# Designing a minibinder against Helmi_18680

How can a small protein grip a surface that mixes greasy side chains, polar loops and the exposed backbone of a β-strand? Burying hydrocarbon is generally favorable, but each polar group taken out of water needs a new partner. That is the problem posed by this site on the UPF0735 ACT domain-containing protein Helmi_18680, from Heliobacterium modesticaldum.

Target sequence: MNDGGKRFYLVDGDILPEAILKTALVNEMLAKGEVTKVSEAVEKVGLSRSAYYKYKDGVLPFREPGRSNIVSVSLLLEHHPGILSRVLNTVAAMEGNILTINQSVPEKGLAPVAFVLDRSRMSVDLPRLLAELRQLTGVRSAQLVGSEEE

Starting minibinder, 74 residues: GPLTIKERAAIEEAARFLFLANKFTASYEFSKDGMLVRVFDNKKKKLILELDLKGKADLAEARRRIAEQAKKHQ

Predicted complex (target, then binder):
């Protein structure tokens, strides 16, 4: 209601009503100077002016340095045959799409492994994926890299 | 056709044979059409093996090439 009492939520855009998504687009177009008039912007996205003005101040751009569908996961694996393949099978069972894997030189029988994951279709969230990976035989650690603020 | 997860794991296991000396690194890049495997000599920063694996017909050749490289670097 008031500026000190407003409550905002982080919401998956896929469940938002179309009018709210279009409001975000209009705000972005105006902020970037791609259009200079509200009437032009709302026409381009197919939104009514009344809907735009109803939502415009309640829809803000989300700057998410760590909220992306492409994430990096760092593992420390025992350097034995089959360990990496078990990791791959686990991620695939959760419908994660691994894009790349990099395996570094092992030290003291432990190999650092990093993979880049597209999580857009994943059936579980990242904390659950990490917990599942940590439970696998031969996985000493699993953590996100590059998507967290520090 | 594209390699299954089990076929990718088998290729990965064969490539790990090269790592017994603890001086190589590997990268694996997946696409819907297959897998690209690269093995690097970490000490020399040099690519020593690159396999573009697309379907079952390539699996036996890939294993042969990996084994050959393992012998050269024992």
């Amino acid at each position: 209601m008031n500026d000190g009492g407003k409550r905002f939520y982080l919401v998956d855009g896929d469940i938002l009503p179309e009018a709210i998504l279009k409001t975000a687009l209009v705000n972005e177009m105006l902020a970037k100077g791609e259009v200079t008039k509200v009437s032009e912007a709302v026409e381009k996205v197919g939104l009514s002016r009344s809907a735009y003005y109803k939502y415009k101040d309640g829809v803000l751009p989300f700057r998410e340095p760590g909220r992306s569908n492409i994430v990096s996961v760092s593992l420390l694996l025992e350097h034995h045959p089959g360990i990496l393949s078990r990791v791959l099978n686990t991620v695939a069972a959760m419908e994660g799409n691994i894009l790349t894997i990099n395996q570094s030189v092992p030290e003291k029988g432990l190999a650092p492994v990093a993979f880049v994951l597209d999580r857009s279709r994943m059936s579980v969230d990242l904390p659950r994926l990490l917990a599942e990976l940590r439970q696998l035989t031969g996985v000493r650690s699993a953590q996100l890299v590059g998507s967290e603020e520090e | 056709g594209p390699l299954t997860i089990k076929e990718r794991a088998a290729i990965e296991e064969a490539a790990r044979f090269l790592f017994l000396a603890n001086k190589f690194t590997a990268s694996y890049e997946f696409s819907k059409d297959g897998m690209l495997v690269r093995v690097f000599d970490n000490k020399k920063k040099k690519l020593i093996l690159e396999l573009d694996l697309k379907g079952k017909a390539d699996l036996a050749e890939a294993r042969r090439r990996i084994a050959e490289q393992a012998k050269k670097h024992q």

All structures and outcomes here are computed rather than measured, with each effect judged by comparing predicted interfaces. Each trial mutates the reference, meaning the best design so far, and its mutations carry forward only if the variant becomes the new reference.

## 1. R16Q+S31T

Q: In the binder's first helix, R16 rests against target H79 and hydrogen-bonds to it, while loop residue S31 has no steady target contact. What does R16Q+S31T do?

A: Predicted binding is about the same, and the start remains the reference. Q16 contacts and hydrogen-bonds to target Q103 instead, and T31 finds no lasting partner. One polar contact may simply replace another.

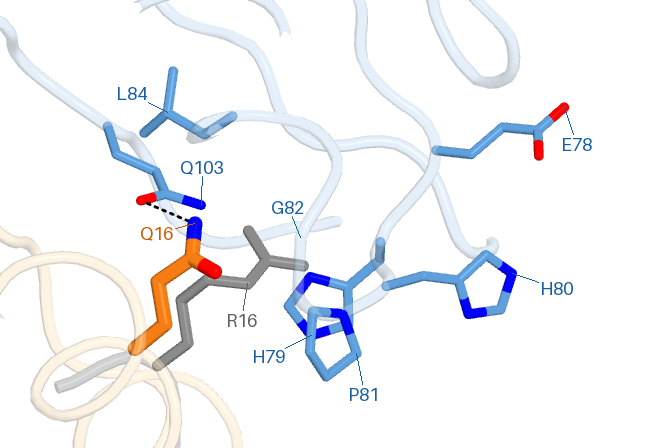
R16Q near target H79, P81 and Q103, with the old side chain gray, the new one orange and target residues blue. Throughout, dashed lines are the polar contacts of just the one model drawn; a bond that most other predictions lack is treated as absent in the text.

## 2. F19A

Q: Binder F19, on the same helix, leans on target H79. What happens when F19A removes its ring?

A: Computed binding goes down. The binder can no longer be placed reliably, so its new contacts are unknown. The ring may help seat the helix in this particular design.

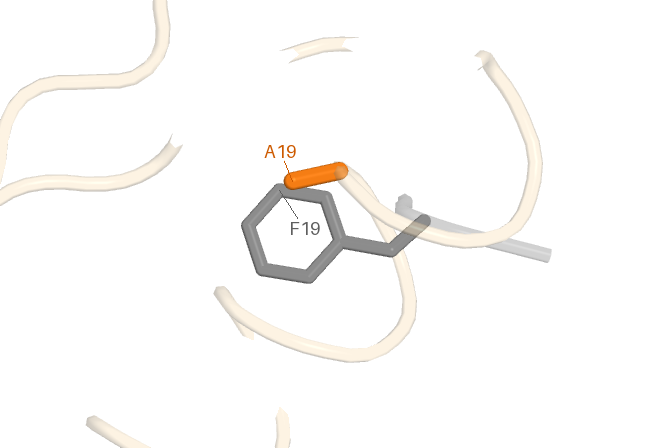
F19A, with the old binder laid onto the new pose and no target residue close enough to draw.

## 3. R16Y

Q: R16Y puts an aromatic ring in place of the arginine that hydrogen-bonds to target H79. How does it fare?

A: This variant is expected to be a weaker binder, and its position on the target is uncertain. Since glutamine is tolerated here, tyrosine's rigid bulk is a likelier cause than the missing arginine.

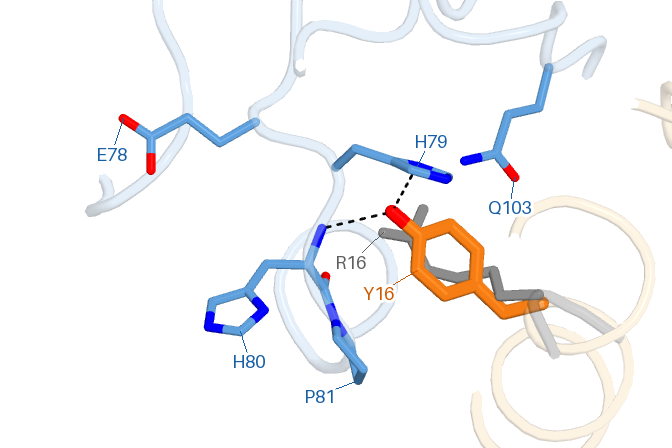
R16Y with target E78, H79, H80, P81 and Q103.

## 4. E12M

Q: Binder helix residue E12 lies against target L84. What follows from E12M?

A: The result is a large predicted gain, and this becomes the reference. M12 reaches both L84 and I101 of the target, while binder L20 gains contact with target H79, and binder F30 with target L88. A flexible, nonpolar side chain probably suits this greasy patch better than a carboxylate, which is costly to bury.

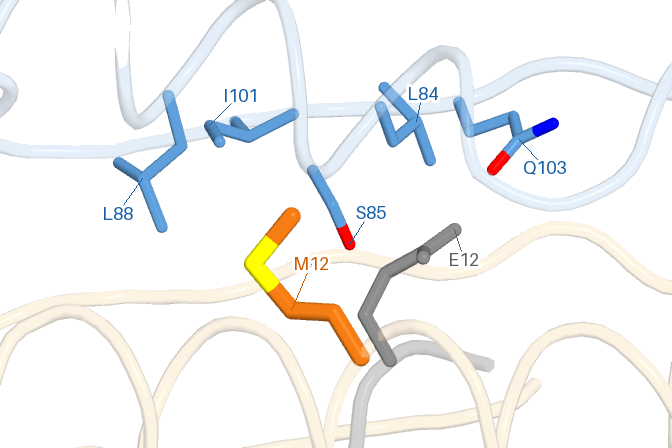
E12M with target L84, S85, L88 and I101.

## 5. E13Y

Q: In the reference, binder helix residue E13 hydrogen-bonds to target S85 and the backbone of G82. What is the effect of E13Y?

A: Predicted binding is weaker. Y13 lies against target P81 but makes neither hydrogen bond, which suggests that the ring contact does not repay the lost polar ones.

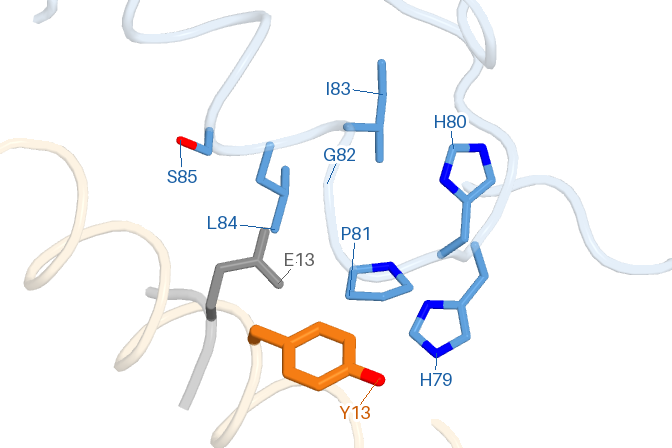
E13Y with target P81, G82 and S85.

## 6. A26W

Q: A26, in the binder's first strand, forms a backbone-to-backbone hydrogen bond with target Q103. What does A26W change?

A: The modelled interface deteriorates sharply. W26 keeps that bond and adds side-chain contact with Q103, but binder F19 loses its own contact with Q103 and other helix contacts shift. The bulky indole may crowd the helix out of its preferred position.

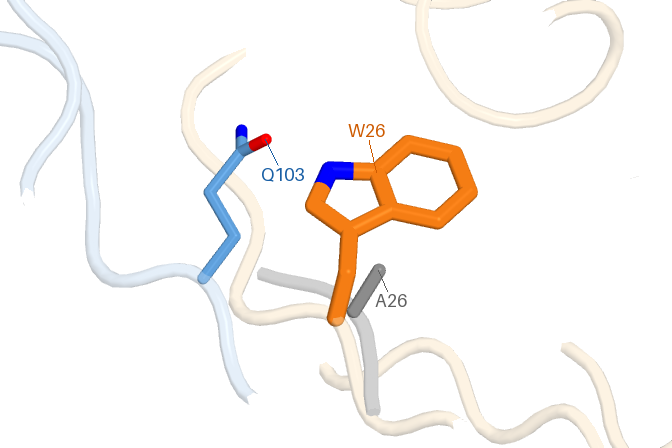
A26W with target Q103.

## 7. F30I

Q: Binder strand residue F30 touches target L88, I98 and I101 and pairs its backbone with L99. How does F30I compare?

A: It brings a predicted loss. I30 keeps the backbone bond and contacts target I98 and L99, but not L88 or I101. The shorter, branched side chain apparently cannot bridge the target's strand and helix as the ring does.

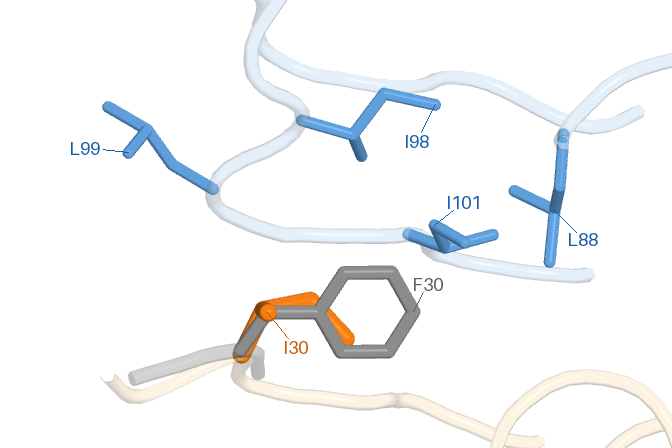
F30I with target L88, I98, L99 and I101.

## 8. I5N

Q: Early in the binder helix, I5 sits against target L88 and A92. What comes of making it polar with I5N?

A: Computed binding hardly moves, and the reference stays. N5 only grazes target L88, N89 and A92, so the nonpolar contact at this edge seems to contribute little.

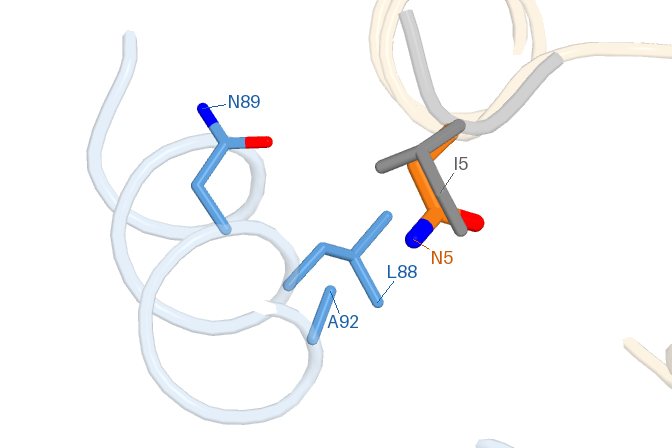
I5N with target L88, N89 and A92.

## 9. F19A+K23E

Q: Binder F19 now rests on target Q103, and binder loop residue K23 on target V105. What does F19A+K23E do?

A: The modelled interface is about as good as before, and neither mutation is kept. A19 has only faint contact with target Q103, and E23 with V105 and P106. The contrast with trial 2 could mean that M12 makes the ring dispensable, or that K23E compensates.

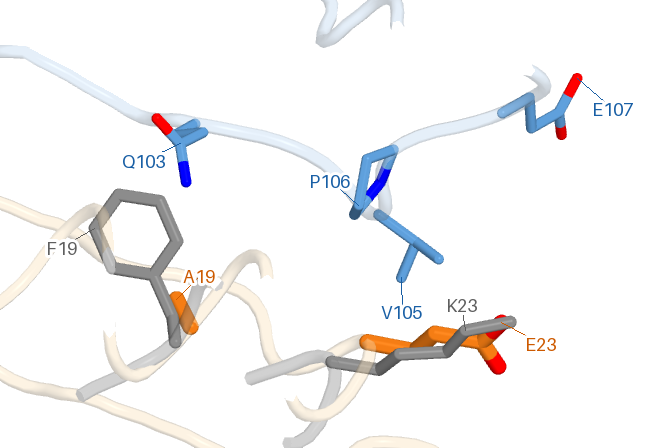
F19A+K23E with target Q103, V105, P106 and E107.

## 10. Y28L+F30I

Q: Binder strand residue Y28 meets target I101 through both backbone and side chain, while F30 spans target L88, I98 and I101. What happens with Y28L+F30I?

A: Predicted binding is far weaker, with no dependable placement of the binder. The loss is larger than with F30I alone, suggesting that the ring at position 28 also matters, though Y28L is not tested separately.

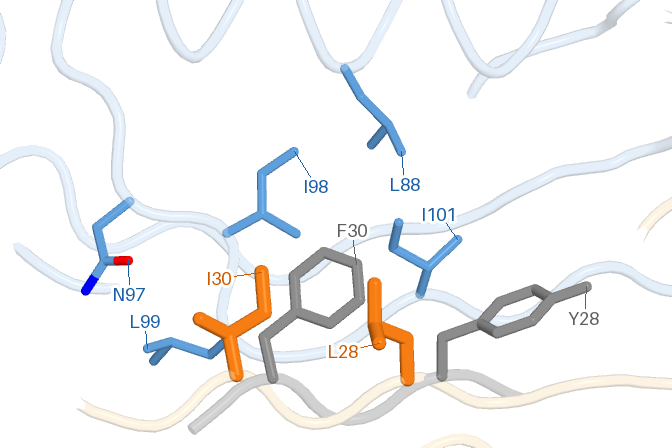
Y28L+F30I with target L88, I98, L99 and I101.

## 11. R16D+Y28F

Q: Binder R16 now only brushes target H79, H80 and P81, and Y28 lies on target I101. What is the outcome of R16D+Y28F?

A: Computed binding goes up greatly, and both mutations enter the reference. D16 contacts target P81 and hydrogen-bonds to the G82 backbone. F28 keeps both interactions with target I101 and adds L84. A short carboxylate may suit the backbone just before the target's helix, and dropping the hydroxyl may ease burial of the ring. Neither mutation can be credited alone.

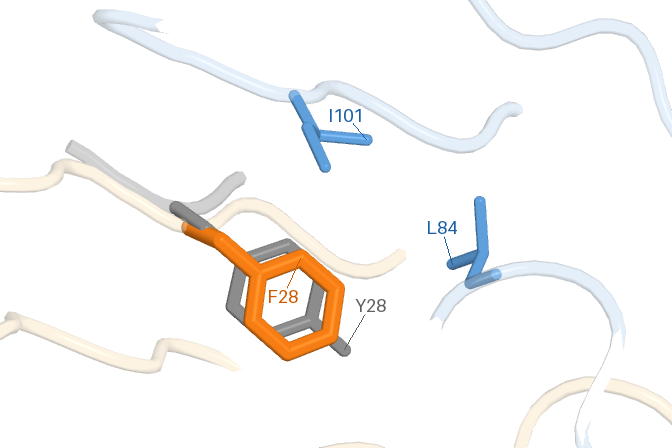
Y28F with target L84 and I101.

## 12. F28N

Q: Binder F28 touches target L84 and I101 and pairs with the I101 backbone. What does F28N bring?

A: A large predicted loss follows, and the binding geometry becomes too uncertain to describe. Small, polar asparagine is probably a poor cover for these two hydrophobic side chains.

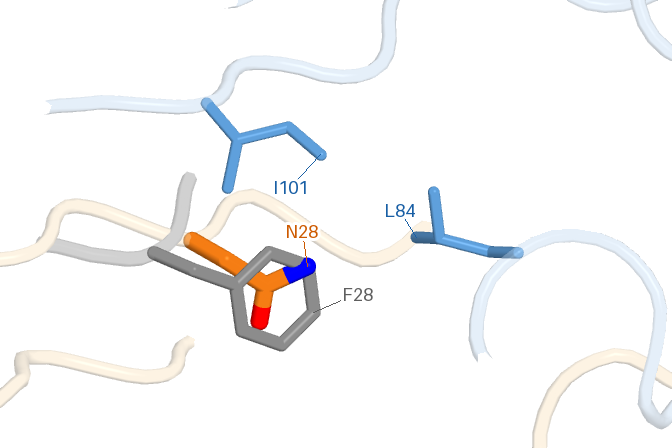
F28N with target L84 and I101.

## 13. R8K

Q: Binder helix residue R8 makes glancing contact with target L88. How does R8K, which keeps the charge, fare?

A: The modelled interface improves slightly, and K8 joins the reference. Lysine likewise just skims L88, so the contacts do not explain the difference.

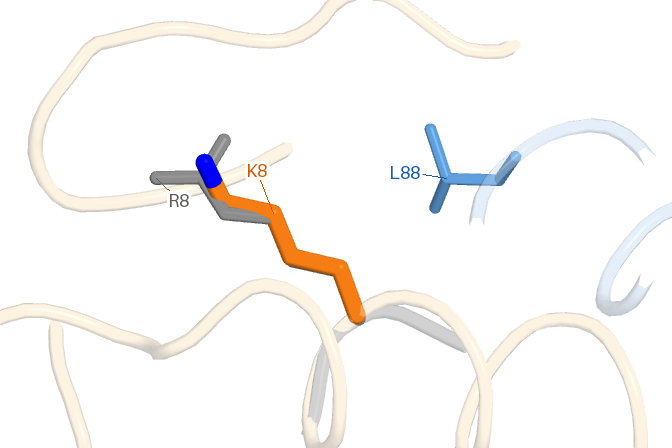
R8K with target L88.

## 14. N42P

Q: N42, in a binder loop, scarcely reaches target V105. What is the effect of N42P?

A: The variant is expected to be a stronger binder and becomes the reference. P42 settles against V105, while binder F17 gains contact with target P81, and binder L20 with target H80. Proline offers valine a nonpolar surface and may also stiffen the loop.

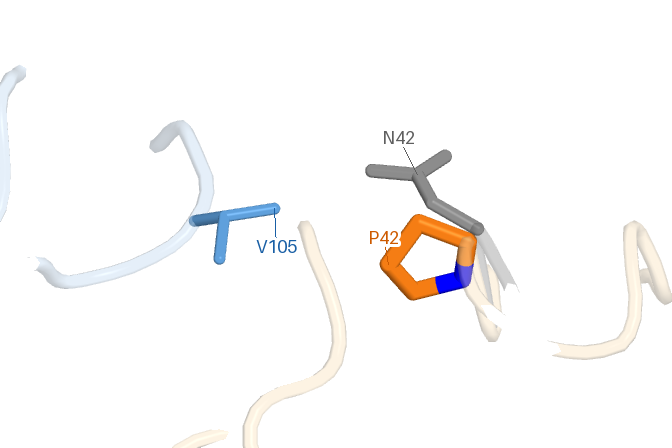
N42P with target V105.

## 15. L20T

Q: Binder helix residue L20 lies along target H79, H80 and P81, and its backbone hydrogen-bonds to H79. What does L20T change?

A: Predicted binding is essentially unchanged, so L20 stays. T20 keeps the same partners and the backbone bond, suggesting that leucine's full bulk is unnecessary.

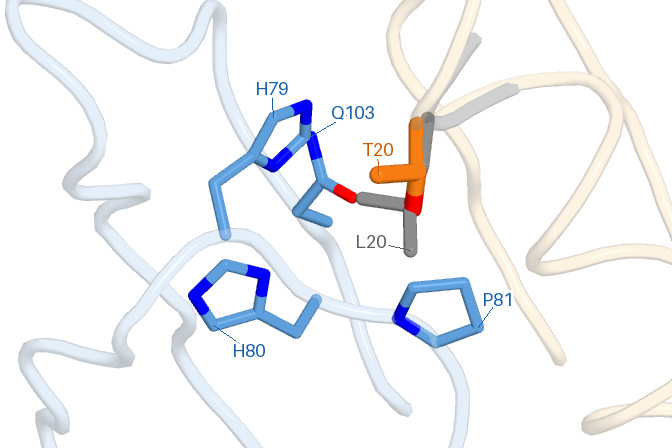
L20T with target H79, H80 and P81.

## 16. S27L

Q: Binder strand residue S27 lightly touches target I101 and N102. What follows from S27L?

A: Computed binding holds level, and the mutation is not carried forward. L27 makes fuller contact with target N102, but leucine against a polar amide probably offers little.

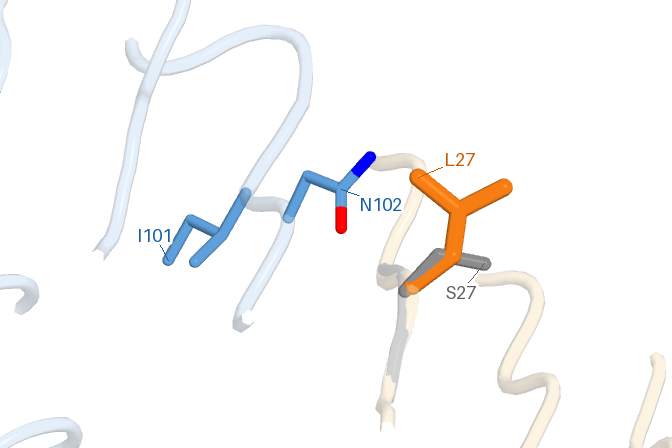
S27L with target I101 and N102.

## 17. L20Q

Q: L20Q places an amide where binder L20 meets target H79, H80 and P81. How does it compare?

A: There is no clear predicted gain or loss, and the reference stands. Q20 keeps the H79 and H80 interactions, loses P81 and adds a hydrogen bond to the H80 backbone. This position seems tolerant, perhaps because its backbone bond to H79 survives each substitution.

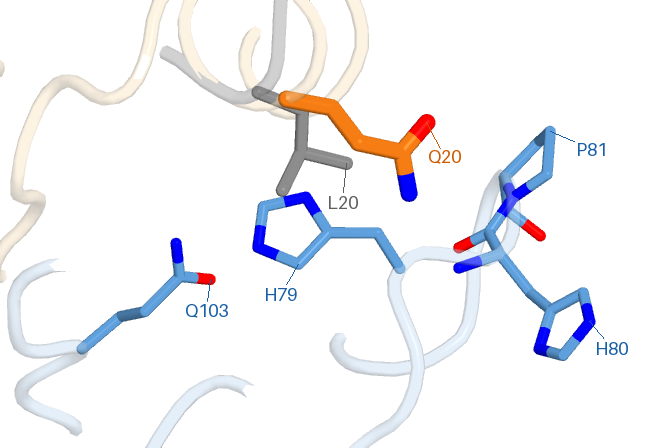
L20Q with target H79, H80 and P81.

## 18. A26S

Q: Binder A26 pairs its backbone with target Q103. What happens when A26S adds a hydroxyl?

A: Predicted binding is slightly weaker. S26 keeps the pairing and adds a hydrogen bond to Q103, while binder D16 leaves target P81 and G82 for Q103. As with tryptophan, though more mildly, enlarging this residue may disturb the neighboring helix contacts.

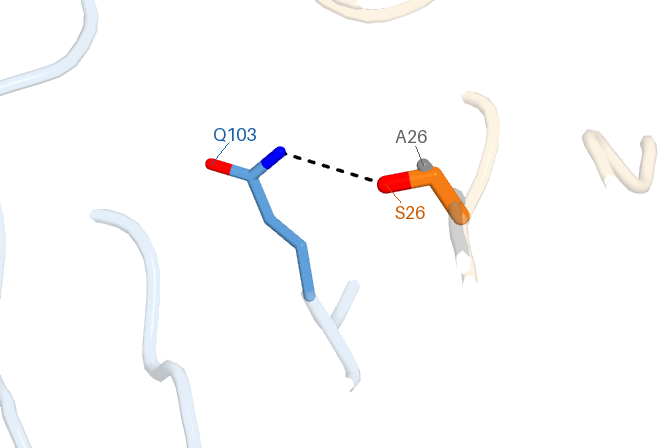
A26S with target Q103.

## 19. F24W

Q: Binder loop residue F24 has marginal contact with target Q103. What does F24W do?

A: The modelled interface is neither clearly better nor worse, so F24 stays. W24 only skirts target Q103, S104 and P106, and the larger ring probably buries little extra surface.

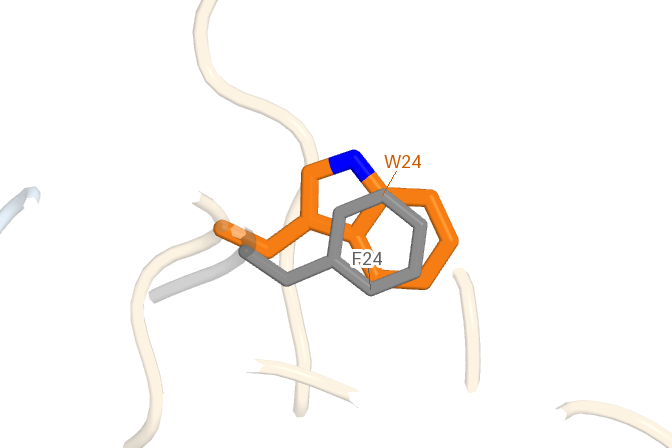
F24W, with no target residue close enough to draw.

## The best design

The best design overall is the reference from trial 14, which carries R8K+E12M+R16D+Y28F+N42P. Its interface is modelled with confidence, and its predicted binding is far stronger than that of the start.

Final sequence: GPLTIKEKAAIMEAADFLFLANKFTASFEFSKDGMLVRVFDPKKKKLILELDLKGKADLAEARRRIAEQAKKHQ

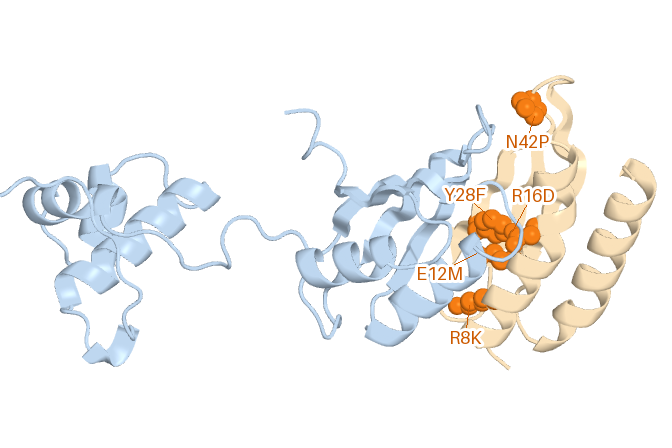
The whole final complex, with the target pale blue, the binder pale orange and the side chains that differ from the start as orange spheres.

## What this target wants from a binder

The predictions favor a binder strand whose backbone pairs with target L99, I101 and Q103, together with nonpolar side chains covering target L84, L88, I98 and I101. Methionine at binder position 12 and phenylalanines at 28 and 30 form this core, with E12M the largest predicted gain from a single mutation.

Around the core, they favor a small alanine at binder position 26 and a proline at 42 against target V105. Aspartate at 16 reaches the target's G82 backbone, though its predicted benefit is seen only together with F28. Lysine at 8 is slightly preferred, and binder positions 5, 20, 24 and 27 tolerate the substitutions tried.

The predictions argue against a carboxylate at binder position 12, tyrosine at 13 or 16, bulk at 26, and replacing the rings at 28 and 30 with smaller side chains. Removing the ring at 19 is a risk that depends on the rest of the design. An added contact or hydrogen bond is not enough by itself, particularly when it displaces those already in place.